A helical minibinder against a bacterial PadR domain

A tyrosine projects from a target helix near the middle of the site, with two more tyrosines on one side and a methionine-proline loop farther off. The target is a bacterial transcription regulator PadR N-terminal domain-containing protein, and the 67-residue binder has two helices joined by an acidic loop. All structures and outcomes here are computed, and none is measured.

Target sequence: MSTIDLIILGSLYQSPKSAYELQKQIEDRHLARWVKIGSYTVYKKVIQYEKKGFVLSETKKNGNMPEKTVYTLTSNGKTKFRELMSEFSAGETRIFLDFNAVIVNMSLLDDTDFKECMNNIKNSICKTKHQIQEQMSRQKEMTLLGQMILEQQYMLLETLEKWEKIFEQKINGKDEKHD

Starting binder, the initial running best: SSFSASEQLEAEELRLQQELERMVREVVEADGDDDDDDDDDDDSEFSKKVKEMLAEARELERLRQAL

The predicted pose of the binder on its target:
Amino acid sequence: MSTIDLIILGSLYQSPKSAYELQKQIEDRHLARWVKIGSYTVYKKVIQYEKKGFVLSETKKNGNMPEKTVYTLTSNGKTKFRELMSEFSAGETRIFLDFNAVIVNMSLLDDTDFKECMNNIKNSICKTKHQIQEQMSRQKEMTLLGQMILEQQYMLLETLEKWEKIFEQKINGKDEKHD
Amino acid sequence: SSFSASEQLEAEELRLQQELERMVREVVEADGDDDDDDDDDDDSEFSKKVKEMLAEARELERLRQAL
């Protein structure tokens, strides 16, 4: 099991939900920013949780409307959630930045392509910081813990901006000869 | 009348959501997986179909809310 299982079980711990409602919540909270999730992973996970006894499904029908399947955590599902909370809070702190794979290979490029990669990295950091700022402007409807995650992400992006400026200066300083 | 435009859109949303869940269940049960990789192939033809259906359901919701 991984961090996405903790996210889904935690959402169901809060309240029963359909798979669509879970998917919508993950999208609306921008959880893919810090967890990788496939397009149908939520749907696959709730089916598997039902087989493992972590959730129960209930089909609801309101008049002539089509049926809706709602998932509720079982006692075993709540126990599993608590186990994952302990496991992942005690784990190693790791930082994954996709552009580090670009950086380690940039010496293989000519100067034009090298500078393009640097500019793309710079623009990616700026764009992501802007997206986080926009999400923070709507944080009135968020919990304190959700706000603290956004503030943490914003502070990390500020640090990456400072790092990127230093990186540019060191590269440009080395490329200047005597002009 | 007993069927409004808003109720018709809601019914369409629910049908699409139900069909999506049915389609994924068939795929998952055919594979027989016990533990899964959370970053499954997002480029597959099935994944693209799922994304299209989710986008359609979100659009129907937006149209209903505009009524």

Following Leu20Trp/Glu21Gly/Asp33Gly, the complex is predicted to be far less stable. Binder Leu20 and Glu21 originally rest against target Tyr43, the central tyrosine, and Glu21 hydrogen-bonds to target Tyr71. The candidate cannot be placed reliably and is dropped. Bulky tryptophan beside helix-weakening glycine may disrupt this patch.

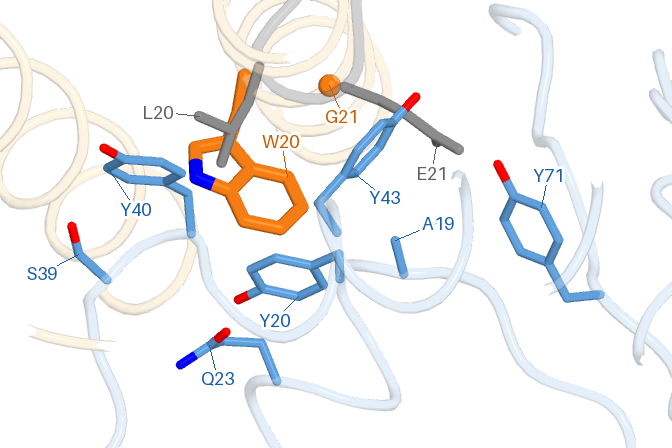
Leu20Trp/Glu21Gly near target Tyr40, Tyr43 and Tyr71, with old side chains gray, new ones orange and target residues blue. These views use one predicted model apiece and draw its polar contacts as dashes; the text follows the consensus of the predictions, so the two can differ.

What Glu21Leu/Asp41Gly/Asp42Glu/Leu54Tyr produces is tighter predicted binding. Binder Leu21 gives up the Tyr71 hydrogen bond but meets target Tyr43, Ile47 and Thr69, a largely nonpolar surface suited to leucine. On the second helix, Tyr54 leaves target Tyr43, stays against Tyr20 and Gln23, and adds hydrogen bonds to Glu27 and the Lys24 backbone. The two loop residues make no lasting contact, so the helix substitutions are the likelier contributors. All four carry forward.

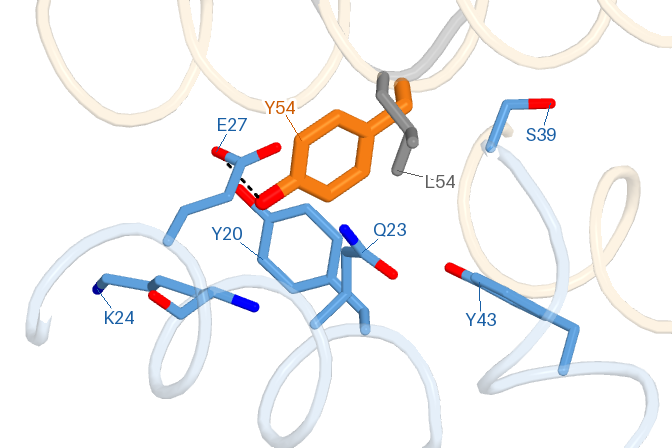
Leu54Tyr among target Tyr20, Gln23, Lys24 and Glu27.

With Leu14Ile/Asp38Gly/Arg58Gly/Glu61Val, the binder's modelled hold loosens. Ile14 no longer reaches target Met65, and Gly38 loses a backbone hydrogen bond. Probably more important, binder Arg58 had formed salt bridges with target Glu27 and Asp28, and Glu61 with target Lys24. Their uncharged replacements only graze target Tyr20, and the candidate is discarded.

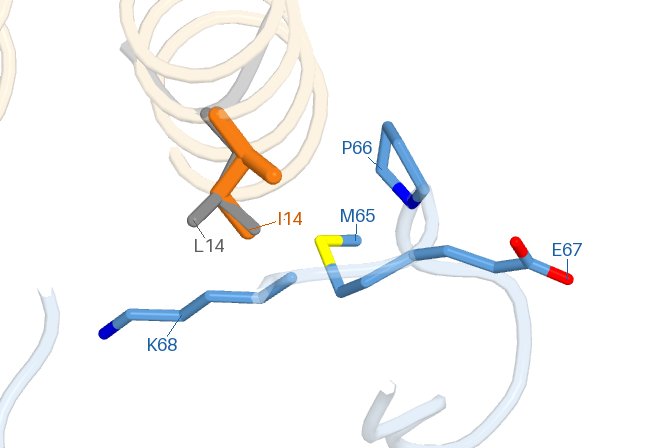
Leu14Ile beside target Met65, Pro66 and Lys68.

Leu20Ile/Val27Glu is flagged as probably tighter than the running best in the prediction. Binder Ile20 lies against target Tyr43 as leucine did, while binder Glu27 brushes target Tyr40, which valine did not reach consistently. These small differences do not clearly explain the gain. Both substitutions are kept.

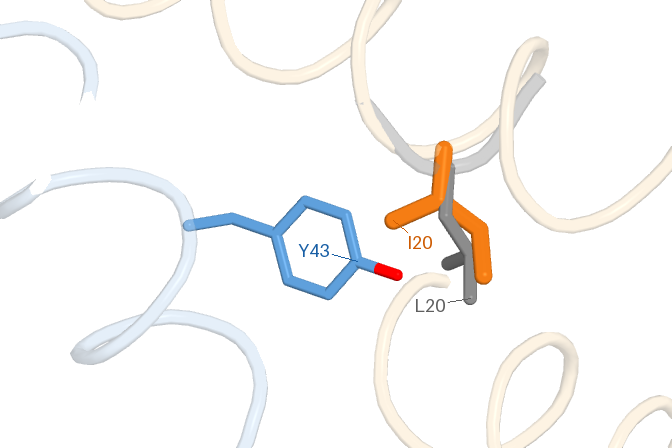
Leu20Ile against target Tyr43.

The Glu10Leu/Gln17Asp/Lys51Gln variant is expected to bind more strongly than the running best. Binder Leu10 gives target Met65 a nonpolar partner. Asp17 keeps the contact glutamine had with target Tyr20 and adds hydrogen bonds to that residue's backbone and to Tyr43. Binder Gln51 hydrogen-bonds to target Ser39, which lysine only skimmed, and binder Glu27 now bonds to target Tyr40. Better-matched polar groups plausibly help, and this candidate becomes the running best.

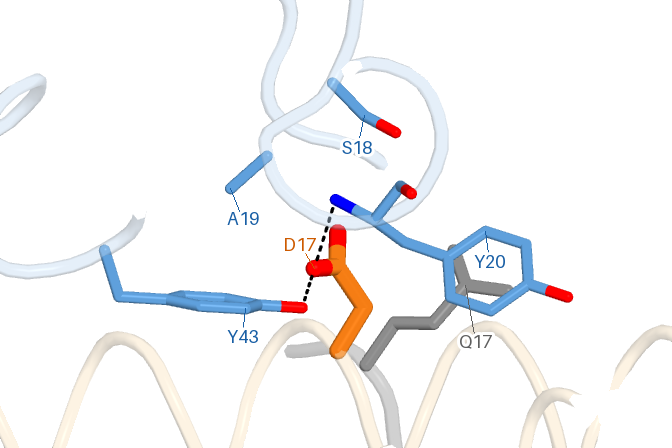
Gln17Asp beside target Tyr20 and Tyr43.

Set against the running best, Met23Ala/Val50Ala is judged worse in predicted binding. Binder Val50 covers target Ser39 and Tyr40, whereas alanine reaches only Tyr40. Binder Glu27 and Glu42 also lose hydrogen bonds. Met23 has no regular target contact but might support the binder's fold. Neither substitution is retained.

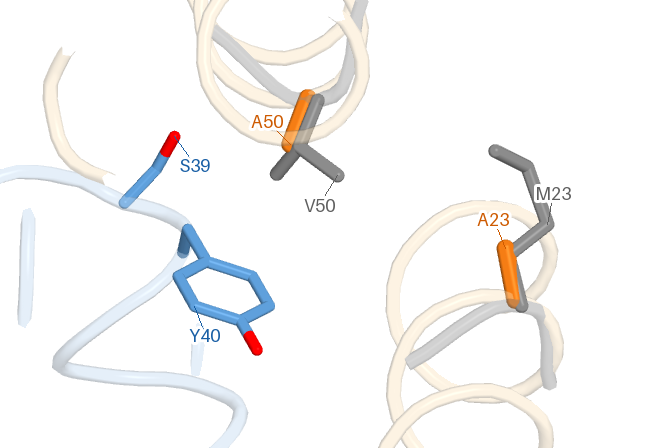
Val50Ala/Met23Ala, with target Ser39 and Tyr40.

Following Asp35Gly/Asp38Glu/Glu61Ile, the modelled complex is less stable. Binder Gly35 gains a backbone hydrogen bond to target Lys52, but Glu38 loses the aspartate's links to target Ser2 and Lys45. Ile61 can neither hydrogen-bond to target Tyr20 nor pair with Lys24. This rejected candidate again suggests a role for the acid at binder position 61.

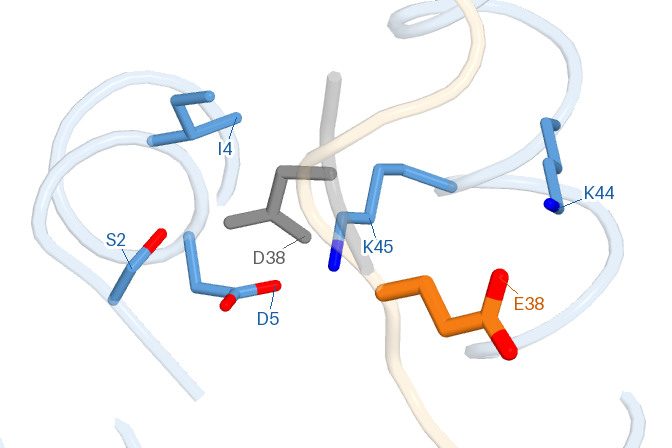
Asp38Glu near target Ser2, Asp5, Lys44 and Lys45.

What Leu10Phe/Val28Trp/Gln51Lys yields is weaker predicted binding. Binder Phe10 still meets target Met65, but Trp28 shifts from the valine's partner, target Lys44, to Gln48 and Lys51. Restoring lysine at binder position 51 removes both hydrogen bonds to target Ser39. The larger rings apparently do not compensate, and the running best stands.

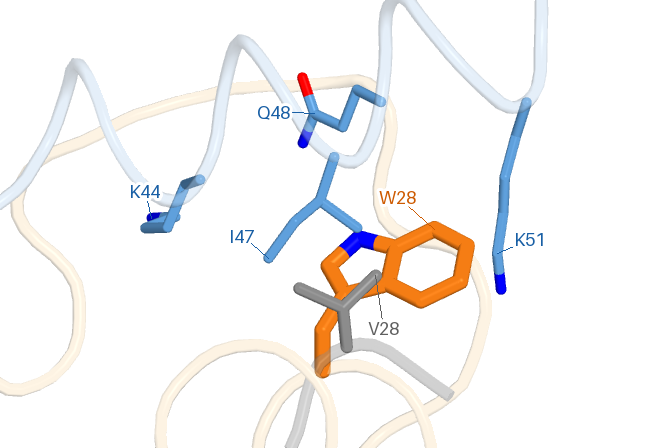
Val28Trp near target Lys44, Gln48 and Lys51.

With Glu7Pro/Ile20Ala/Glu42Leu, the predicted hold loosens sharply. In the running best, binder Glu42 contacts target Gly38 and Tyr40 and hydrogen-bonds to Thr41; leucine merely brushes target Lys36. Ala20 offers target Tyr43 less surface, and Pro7, still marginal to the interface, may disturb the first helix. Any of these could contribute, and none is adopted.

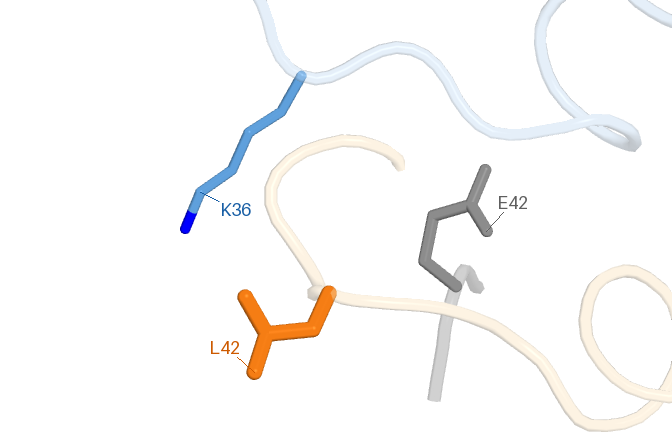
Glu42Leu near target Lys36, with the old binder overlaid on the new pose.

Phe3Tyr/Glu29Asp is flagged as probably indistinguishable from the running best in computed binding. Binder position 3 stays clear of the target with either ring. Asp29 gains a salt bridge to target Lys51, while binder Asp37 approaches the like-charged target Asp5, so the effects may be small or may cancel. The running best is unchanged.

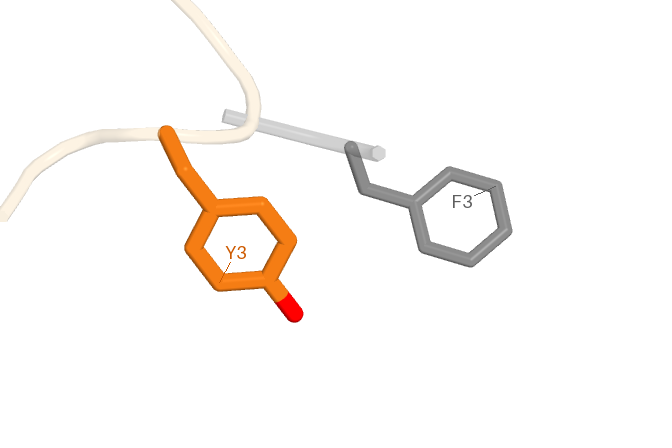
Phe3Tyr, with the old binder overlaid on the new pose and no target residue close enough to draw.

The Glu7Tyr/Leu10Trp/Leu21Tyr/Asp38Tyr variant is expected to bind more weakly than the running best. Binder Tyr7 and Trp10 both lean on target Met65, while Tyr38 loses the aspartate's contacts. Tyr21 keeps target Ile47, Thr69 and Tyr71 but leaves Tyr43, as does the side-chain packing of binder Asp17. A ring at position 21 may fit this hollow poorly, and the set is dropped.

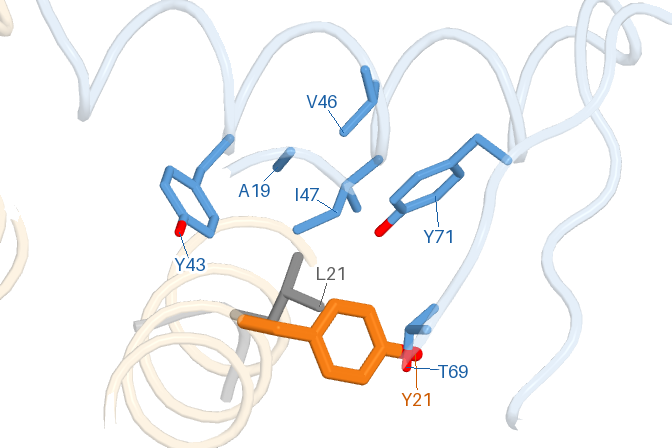
Leu21Tyr among target Tyr43, Ile47, Thr69 and Tyr71.

Compared with the running best, Leu10Ile/Arg15Phe/Val24Tyr/Gln51Ser is judged far worse in predicted binding. Binder Val24 nestles among target Tyr40, Tyr43, Lys44 and Ile47; tyrosine retains only Tyr43 and Lys44, suggesting that it is too large. Ser51 forfeits the bonds to target Ser39, Phe15 largely leaves the arginine's partner, target Pro66, and Ile10 stays on target Met65. The candidate is discarded.

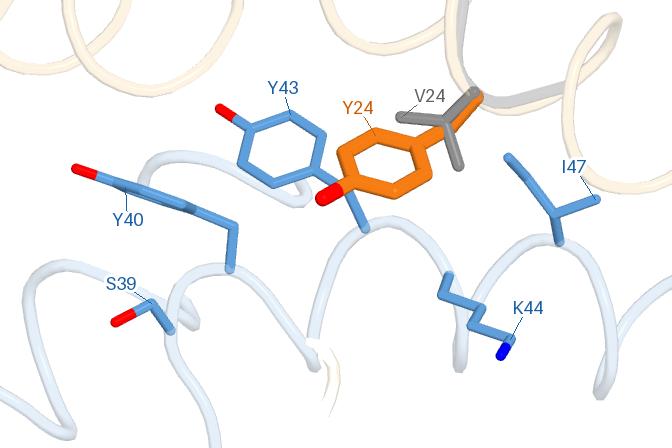
Val24Tyr among target Tyr40, Tyr43, Lys44 and Ile47.

Following Leu21Ile/Asp38Met/Val50Phe/Tyr54Phe, the complex is computed to be less stable. Without its hydroxyl, binder Phe54 loses the hydrogen bonds to target Glu27 and the Lys24 backbone, and moves toward Tyr43, which Phe50 also reaches. Ile21 loses target Ile47 and Tyr71, and Met38 loses the aspartate's polar links. The added aromatic contact seems not to repay these losses, and the running best remains.

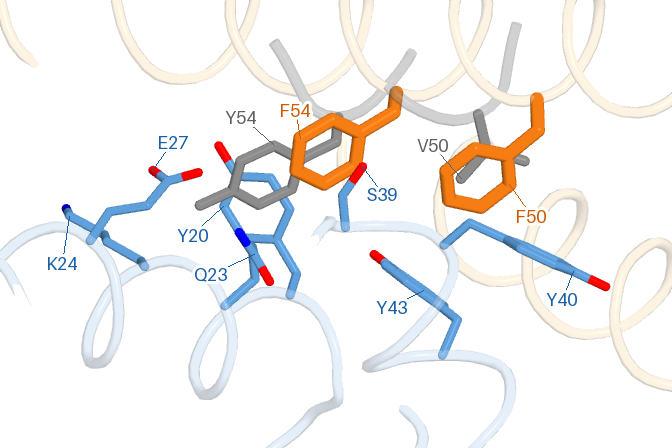
Tyr54Phe/Val50Phe near target Tyr20, Glu27, Ser39 and Tyr43.

What Asp36Gly/Asp38Phe/Lys49Glu produces is essentially unaltered predicted binding. None of the new binder residues holds a contact. Asp38's bonds to target Ser2 and Lys45 disappear, but so does the likely repulsion of both aspartates by target Asp5, and binder Asp33 pairs with target Lys51. Though not adopted, this candidate suggests that Asp38 is dispensable and may not account for the earlier setbacks.

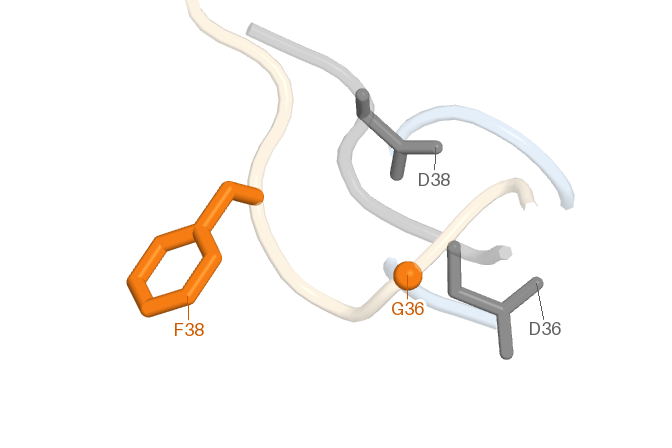
Asp38Phe/Asp36Gly, with the old binder overlaid on the new pose and no target residue near enough to show.

With Ile20Phe/Asp37Glu, the modelled hold loosens greatly. Binder Phe20 still touches target Tyr43, and position 37 has no lasting contact before or after. Binder Glu27 loses its bond to target Tyr40, but the contacts hardly explain so large a drop. Crowding at position 20 would fit the earlier tryptophan result. The pair is rejected.

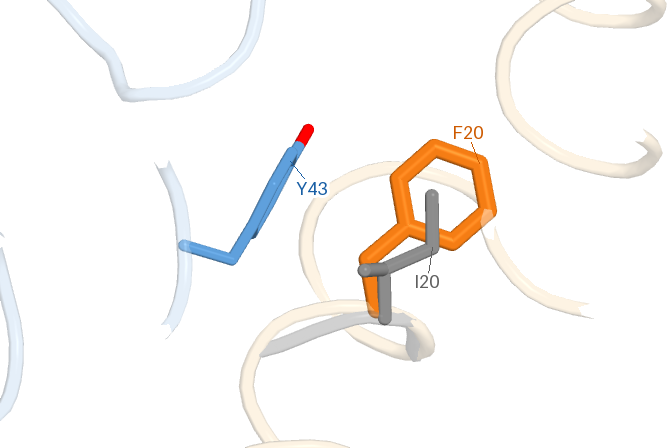
Ile20Phe against target Tyr43.

Leu21Ile/Asp34Asn/Ala57Ile is flagged as probably equal to the running best in predicted binding. Binder Ile21 again loses target Ile47 and Tyr71, Asn34 gives up only glancing contacts, and Ile57 lies on target Tyr20 as alanine did. Isoleucine thus appears tolerable at position 21, but nothing is carried forward.

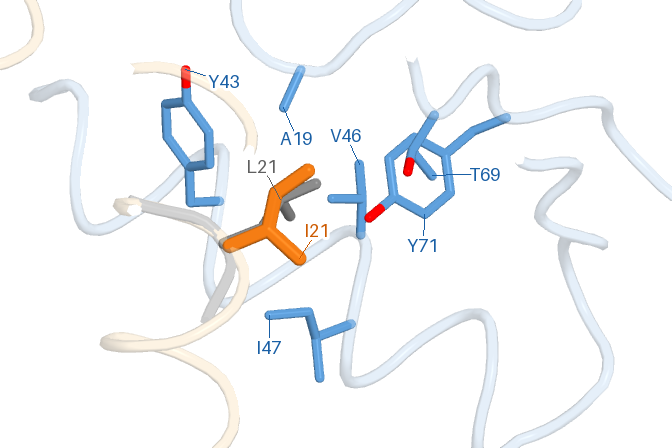
Leu21Ile among target Tyr43, Ile47, Thr69 and Tyr71.

The Phe46Val/Ala55Asn variant is expected to bind on par with the running best. Binder Val46 still contacts target Tyr40, so a ring seems unnecessary there, and position 55 stays out of the interface. The bond from binder Glu27 to target Tyr40 disappears without evident cost. The running best is retained.

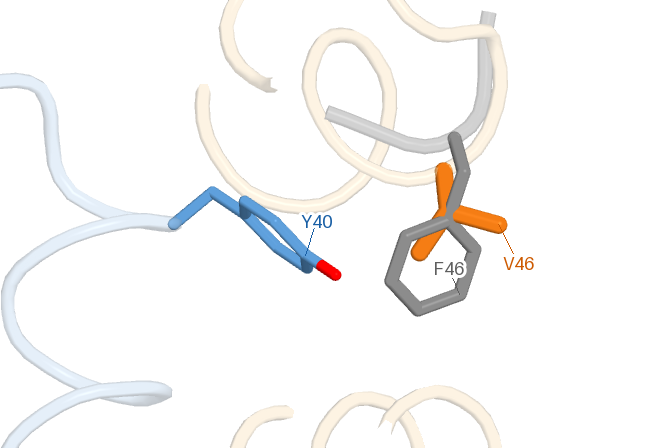
Phe46Val beside target Tyr40.

Weighed against the running best, Asp17Tyr/Gln18Glu/Tyr54Arg is judged far worse in predicted binding. Binder Tyr17 touches target Tyr20 but loses both of the aspartate's hydrogen bonds. Arg54 forms a salt bridge with target Glu27 yet abandons Tyr20 and the Lys24 backbone. Glu18 extends its contacts around target Lys68 and Thr69, apparently too little to offset the losses near Tyr20. The candidate is dropped.

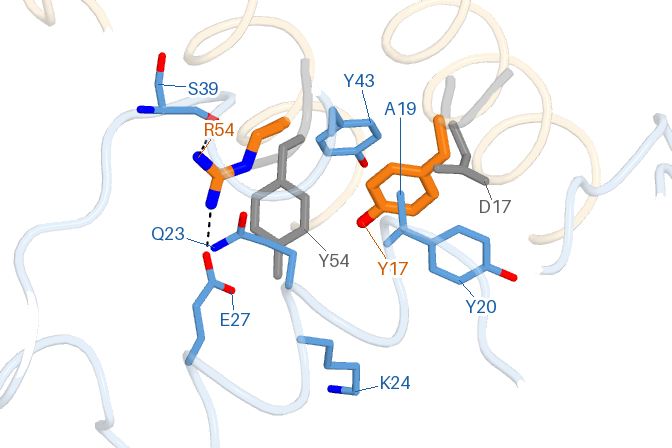
Tyr54Arg/Asp17Tyr around target Tyr20, Gln23, Glu27 and Tyr43.

The best design overall carries Glu10Leu/Gln17Asp/Leu20Ile/Glu21Leu/Val27Glu/Asp41Gly/Asp42Glu/Lys51Gln/Leu54Tyr. It has a confidently modelled interface and is predicted to bind far better than the starting design.

Final binder: SSFSASEQLLAEELRLDQEILRMVREEVEADGDDDDDDDDGEDSEFSKKVQEMYAEARELERLRQAL

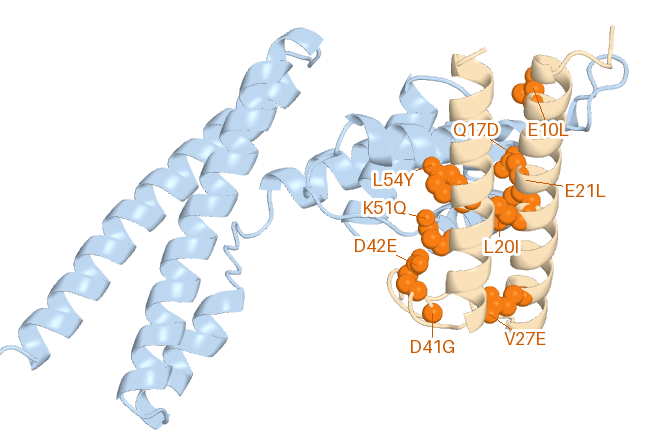
The whole final complex, with the target pale blue, the binder pale orange and side chains that differ from the start as orange spheres.

Because substitutions come in groups, preferences at single positions remain inferences. The predictions favor compact aliphatic side chains at binder positions 20, 21, 24 and 50, covering target Tyr40, Tyr43 and Ile47, with leucines at binder positions 10 and 14 against target Met65. Around this core they favor specific polar partners: binder Asp17 for target Tyr43 and the Tyr20 backbone, binder Gln51 for target Ser39, and binder Tyr54 for target Tyr20 and Glu27. They also favor keeping binder Arg58 opposite target Glu27 and Asp28, binder Glu61 opposite target Lys24, and binder Glu42 beside target Thr41.

The predictions disfavor aromatic rings at binder positions 17, 20, 21, 24, 28 and 50, alanine at 20 or 50, and removal of the charges at 58 and 61. Binder positions 3, 46, 55 and 57 and several of the loop aspartates appear more permissive.